# Side-chain preferences of a minibinder against phosphoribosylanthranilate isomerase

A protein surface that mixes exposed rings with charged and polar groups poses a chemical problem: a binder must cover the nonpolar patches while compensating the neighbouring polar groups for the water they lose. This site on bacterial N-(5'-phosphoribosyl)anthranilate isomerase is such a surface, with tyrosines and prolines set among carboxylates, arginines and an asparagine.

Target sequence: MVRVKICGIRDWEEARMVLDAGVDTLGFVFARSPRAIKPEAAREIITKLPPFTTTVGVFVNEPRYSLMEIASFCRLDVLQLHGDEPPEYCHGLSQRLIKAIRVRDAASLASLEAYREVQGFLLDAWVPGKAGGTGTTFNWELVRGAATGGKPVILAGGLTPENVGAAIQLVHPYAVDVSSGVEVDGRKNPARIAAFLEAVRKAEEHHVRPTASSCCTGLKGDF

Starting sequence of the 88-residue minibinder: MNLEERKAYYLREMRRISQKLKKFLWKLEEKRDSGEVTEEEYLATLYEVFRRLAYIQANIEKIQGSDEGNEEVDRKFLDGIKELEDFM

Predicted starting complex, target first:
């Protein structure tokens, strides 16, 4: 079952739209971004959410004390560390943690095991200037091979309704993360969200393993 | 200074230095994006920031373990704050 996180929520209209689509995981960006939200606005949204909604705060190299104040003030459930935060940064934080890695090459993935306190990794496979091209597929292959110590992988970076199915089939992630891929003119769009969720659902159907006897590689007679 | 007053003082100092750090780190990120600073220089500076913050945090944690004032812990905290400000 591949889970979906929709990130870059900026106001109640977008939050409600995502909730109405049946998505239970919302991301709020507290870093420099076109999708950034101020803590006060995020708190106003979060206090209205249904009880089984998961809130994820996204931070990039935020001073640790400031991150703790924002997390407490907004009542964030999960903290996503999307900068160059070293493993020591994670010590003593009370929320569940995701360490996000910007995947550039195999070296980007070399230090995952040092992050012993995190509950999972978000692997951001976005390639500048090559949306949907061979560079993106290459990074998905790197993500598939990542040594995460059995921790969940959230695949991110440039996902769209048009590419998320292929990403799921190659990577087999715990979850997928999307932001601009479900937007039109910079705003979350209900039709794009619905298309994204349908693509995820369809890719899950293709992940249903056939019975071992009839689909083993040694029995591909018709191949 | 009693425990509550010490905690309030440390919280105010941490808020103050954190706001200065945000501005510093934002400018550092702009310099990297423009090419004025290389990625290696950016990461080295960022690690120096995190190392100095870890020192300050360790001293705050010692306060949580004691009801009494400790001049050495207070001095180390203030020295850590000053060193971080001077680095910026």

All structures and binding changes here are computed by a model rather than measured. Each mutant is compared with the parent sequence, meaning the best design up to that point. Target residues are always labelled as such, and all others belong to the binder.

## The target loops

Following F50Y, the binder is predicted to hold the target about as tightly as the parent sequence does. On helix 2, F50 rests against target N61, E85, P86 and Y89. Tyrosine keeps these contacts except for target N61, which suggests that the ring does the packing and the hydroxyl adds no net benefit. F50 stays.

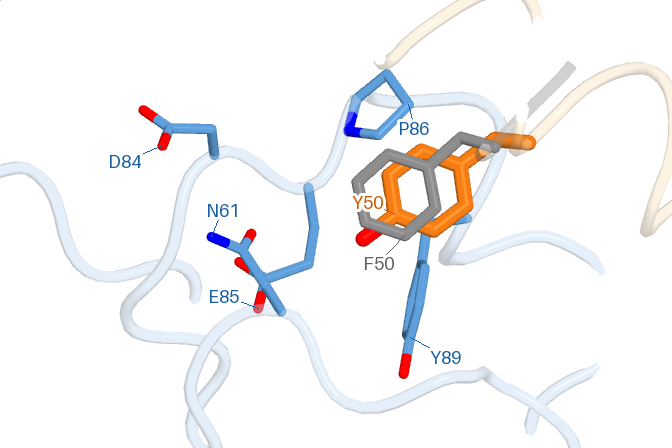
F50Y beside target N61, D84, E85, P86 and Y89, with the old side chain in gray, the new one in orange and target residues in blue. Dashes in these pictures mark polar contacts in a single prediction; some don't hold up in repeat predictions, and the text doesn't count them.

The W26E substitution is predicted to hurt binding. W26, on helix 1, lies against target R32, whereas the mutant cannot be placed reliably on the target. Glutamate could in principle pair with arginine, but the broad indole face appears to be the better partner, and W26 is kept.

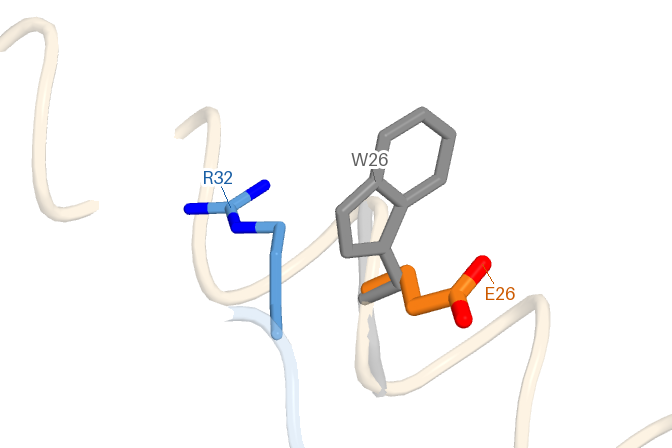
W26E near target R32, with the mutant laid onto the parent's pose.

## Target Y65 and N61

Under I60F, the modelled interface becomes much stronger. I60, on helix 2, makes no persistent contact with the target, while phenylalanine reaches target Y65. The longer, flat side chain probably covers tyrosine surface that isoleucine leaves exposed. I60F is carried forward.

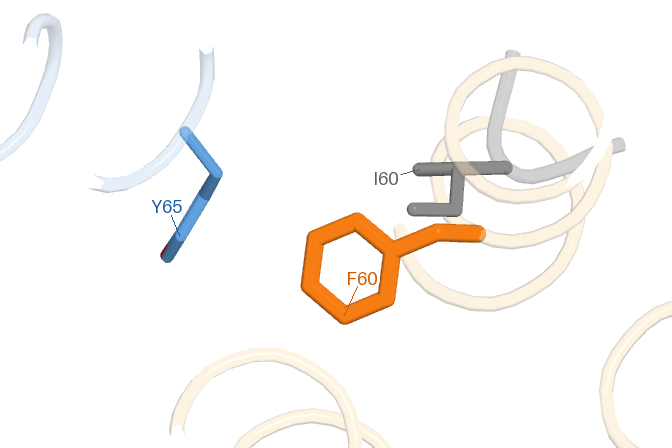
I60F beside target Y65.

Given L25I, the model expects greatly improved binding. Both isomers only graze target N61 from helix 1, so direct contact does not explain the gain. Elsewhere, E29 gains a hydrogen bond to target N61 and Y42 gains one to target D84, although E39 also comes close to the like charge of that aspartate. The change in branching may let the helices settle differently against the loops. L25I joins the parent sequence.

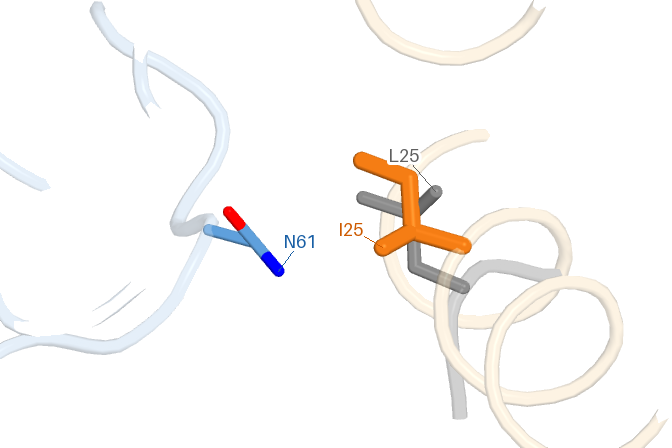
L25I beside target N61.

## Helix 1 away from the contact face

Following E13K/K23L, predicted binding is about as tight as before. Neither position engages the target steadily, before or after substitution, which probably explains why a charge reversal and the loss of a lysine are tolerated together. Neither is adopted.

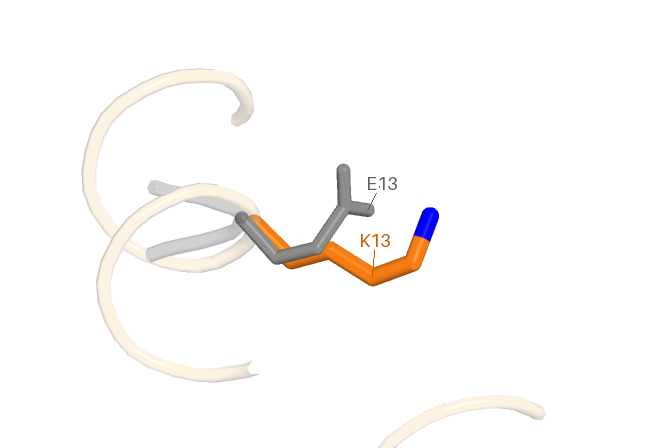
E13K, with no target residue close enough to be drawn.

## From target D84 to target Y65

Turning to Y42A, the model predicts severe harm to binding. Y42, on helix 2, packs against target D84 and hydrogen-bonds to both target N61 and D84. Alanine has neither the ring nor the hydroxyl, and the mutant has no dependable docked arrangement. The tyrosine, which appears to anchor the binder across these loops, is retained.

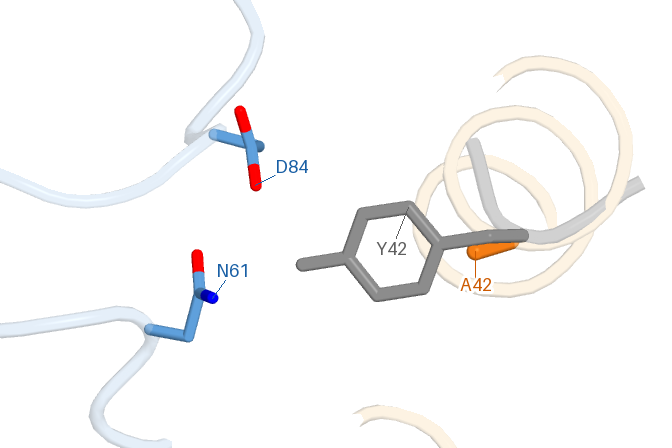
Y42A near target N61 and D84, with the mutant overlaid on the parent's pose.

Under Q57W, the predicted interface becomes much weaker. Q57, on helix 2, lies against target Y65, and with tryptophan the binder's placement becomes uncertain. Since L11, M14 and F60 also pack around that tyrosine, there may be no room for an indole here. Q57 stays.

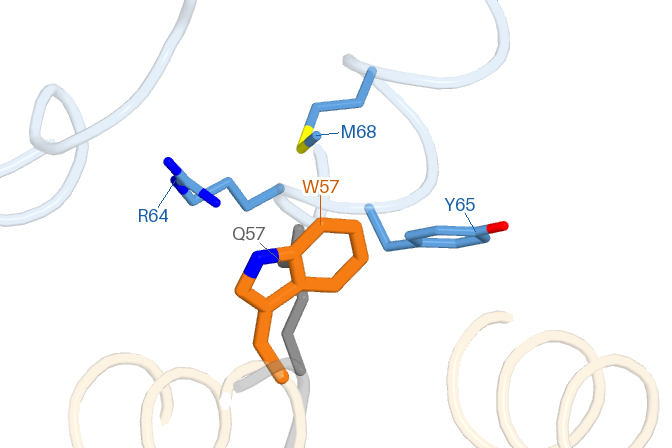
Q57W near target R64, Y65 and M68, superimposed on the parent's pose.

Given M14R, binding is expected to be sharply diminished. M14 offers target Y65 a flexible, nonpolar side chain from helix 1, and the mutant yields no trustworthy complex. Arginine can stack on aromatic rings, but here the cost of partly burying its charge probably outweighs any such benefit. M14 is kept.

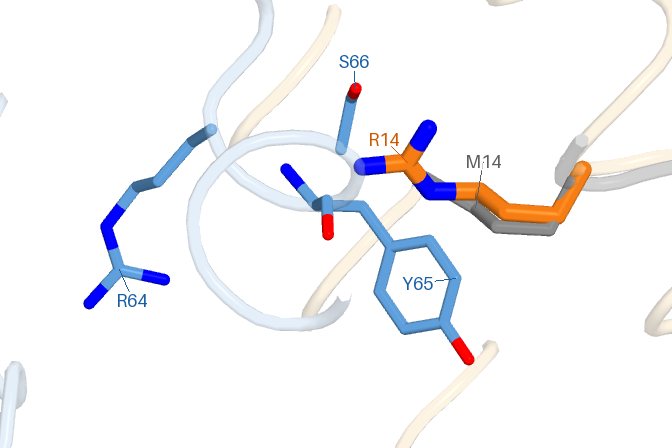
M14R near target R64, Y65 and S66, shown in the parent's pose.

Following S18W/L46Y, the binder is predicted to hold the target far less tightly. In the parent sequence, S18 on helix 1 brushes target P63, Y65 and S66, while L46 on helix 2 sits against target N61 and D84. The model finds no convincing placement for the mutant. Both substitutions add bulk, making crowding plausible, but their effects cannot be separated. Both are dropped.

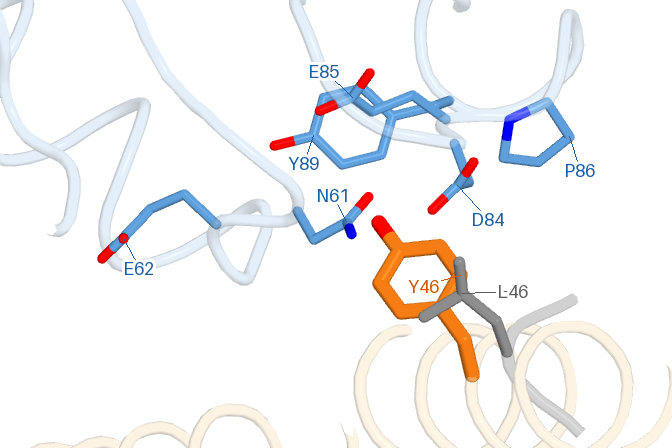
L46Y among target N61, E62, D84, E85, P86 and Y89.

## Target R32 and positions bordering the interface

As for E29D, it is predicted to hurt binding greatly. E29, on helix 1, forms a salt bridge with target R32 and a hydrogen bond with target N61. Aspartate, shorter by a methylene, scarcely reaches the arginine. The salt bridge from E30 to target R32 and the hydrogen bond from Y42 to target D84 also disappear.

Q57 gains packing and E61 a salt bridge with target R64, and E39 is no longer close to target D84, but these changes evidently do not compensate. Reach seems to matter as well as charge, and E29 stays.

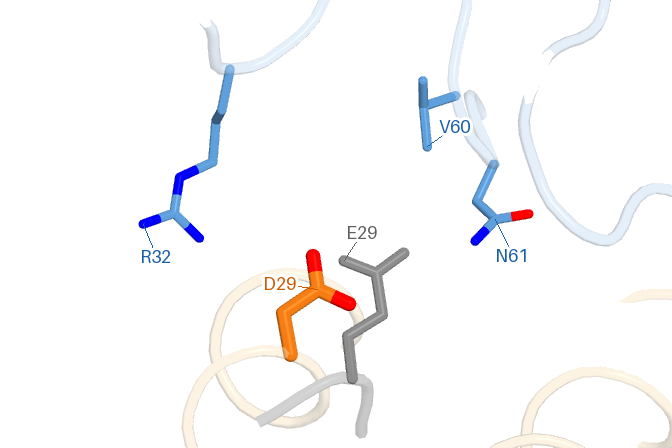
E29D beside target R32, V60 and N61.

Under T45I, the computed interface becomes much weaker. Neither side chain at this helix 2 position contacts the target steadily, yet the binder shifts, and packing is lost between Y42 and target D84 and between Q57 and target Y65. The effect is presumably indirect, perhaps arising from altered packing within the binder. T45 is retained.

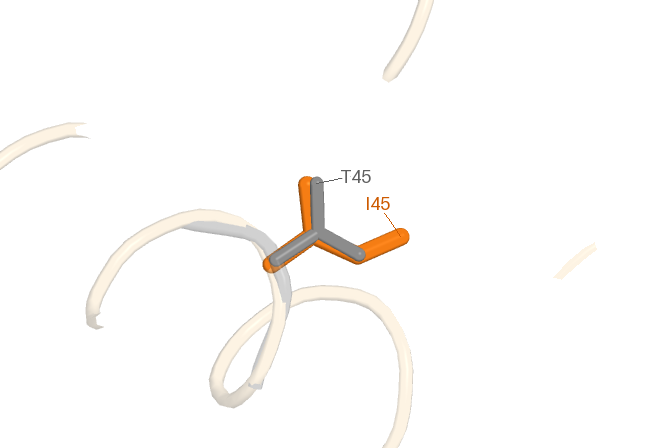
T45I, with the parent binder laid onto the new pose and no target residue near enough to be drawn.

Given L21G/E30D, the model expects improved binding. On helix 1, L21 packs against target P63, which glycine only skims, while D30 preserves the salt bridge that E30 makes with target R32. W26 gains a backbone hydrogen bond to target R32, and F50 gains packing against target E85. A small adjustment in fit may underlie the improvement, though neither substitution can be credited alone. Both enter the parent sequence.

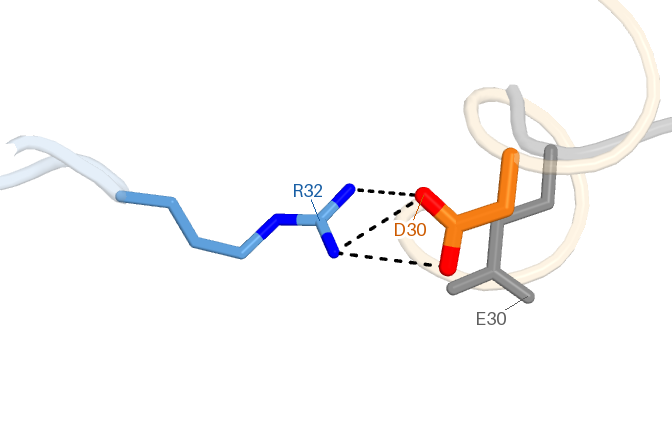
E30D beside target R32.

## Helix 2 along target P86 and Y65

Following Y47F/Q57W, the binder is expected to bind far less tightly. Y47 rests on target P86 and Q57 on target Y65, but the mutant's position cannot be established. Q57W alone is strongly unfavorable in an earlier parent sequence and is therefore the likely cause, leaving the effect of Y47F unknown. Neither is kept.

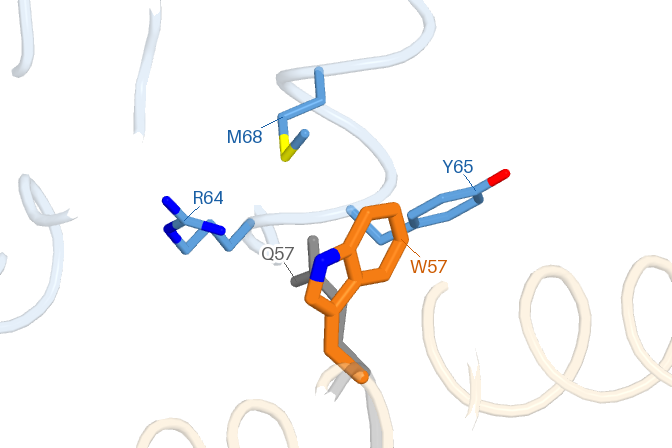
Q57W near target R64, Y65 and M68, with the double mutant laid onto the parent's pose.

The F50M substitution leaves predicted binding essentially unchanged. Methionine covers target N61, E85, P86 and Y89, as phenylalanine does, and Y47 gains a hydrogen bond to the backbone of target D84. Together with F50Y, this suggests that the position needs packing surface more than aromaticity. F50 remains.

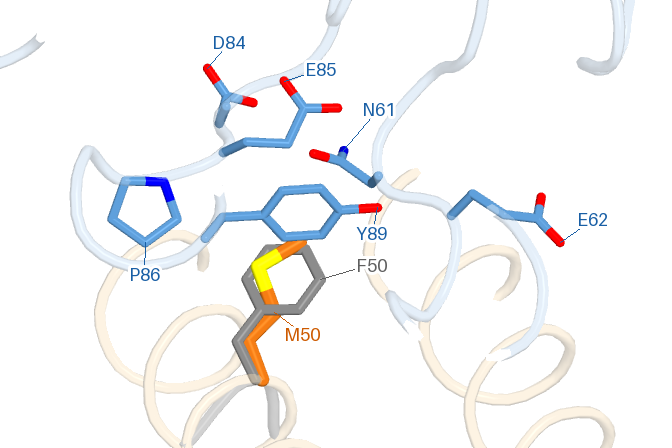
F50M among target N61, E62, D84, E85, P86 and Y89.

## Side chains facing target N61 and Y65

Under I25N, the modelled interface becomes neither appreciably stronger nor weaker. Asparagine replaces a glancing contact with a hydrogen bond to the backbone of target N61, a gain perhaps offset by the cost of desolvating the amide. Because polar asparagine matches isoleucine, the earlier L25I gain may reflect relief from leucine's shape more than any need for hydrophobicity. I25 stays.

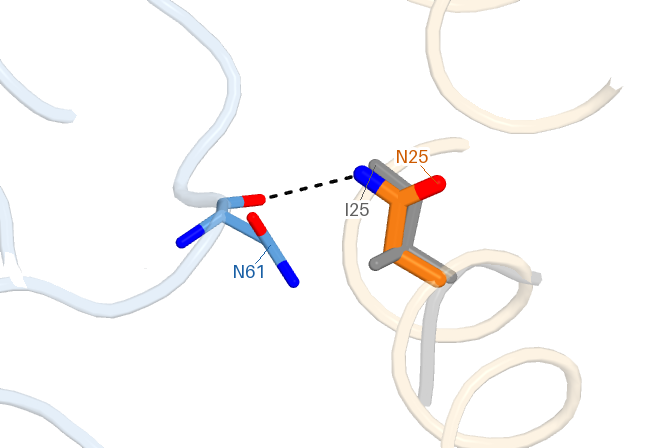
I25N beside target N61.

Given F60W, the model expects essentially unaltered binding. Tryptophan packs against target Y65 as phenylalanine does, while R15 gains contact with that tyrosine and L11 loses it. Either aromatic side chain apparently supplies the reach that isoleucine lacks, with no further benefit from the larger ring system. F60 is kept.

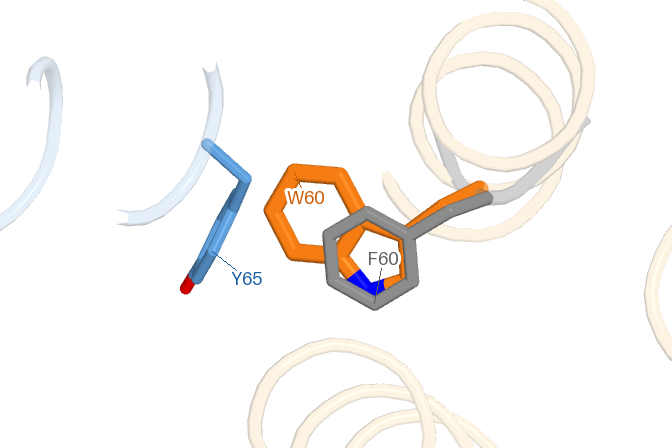
F60W beside target Y65.

## The interface as a whole

The best design overall carries L21G/L25I/E30D/I60F. Its predicted binding is far better than that of the starting sequence, and its interface is modelled with confidence.

Final sequence: MNLEERKAYYLREMRRISQKGKKFIWKLEDKRDSGEVTEEEYLATLYEVFRRLAYIQANFEKIQGSDEGNEEVDRKFLDGIKELEDFM

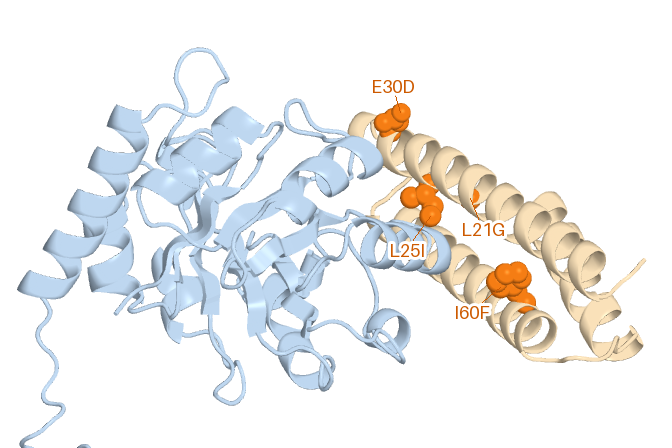
The whole final complex, with the target in pale blue, the binder in pale orange and side chains that differ from the start as orange spheres.

Around target Y65, the predictions favor an aromatic residue at position 60, alongside uncharged packing from L11, M14 and Q57. Across target N61 and D84, they favor Y42, which both packs and hydrogen-bonds, with L43 and L46 alongside. Position 50 accepts phenylalanine, tyrosine or methionine against target P86 and Y89. At position 25, isoleucine ranks well above leucine, and asparagine does about as well as isoleucine.

At target R32, the favored arrangement combines the indole of W26, the full reach of glutamate at position 29 and an acidic residue at position 30, where aspartate is assessed only together with G21. Further salt bridges, at positions not varied here, join R15 to target E69, K22 to target E62 and the binder's own R32 to target D84.

The predictions argue against arginine at position 14, glutamate at 26, tryptophan at 57, shortening E29 or Y42, and enlarging positions 18 and 46 together. They also disfavor isoleucine at 45, a position that can alter the modelled fit without any steady contact of its own with the target.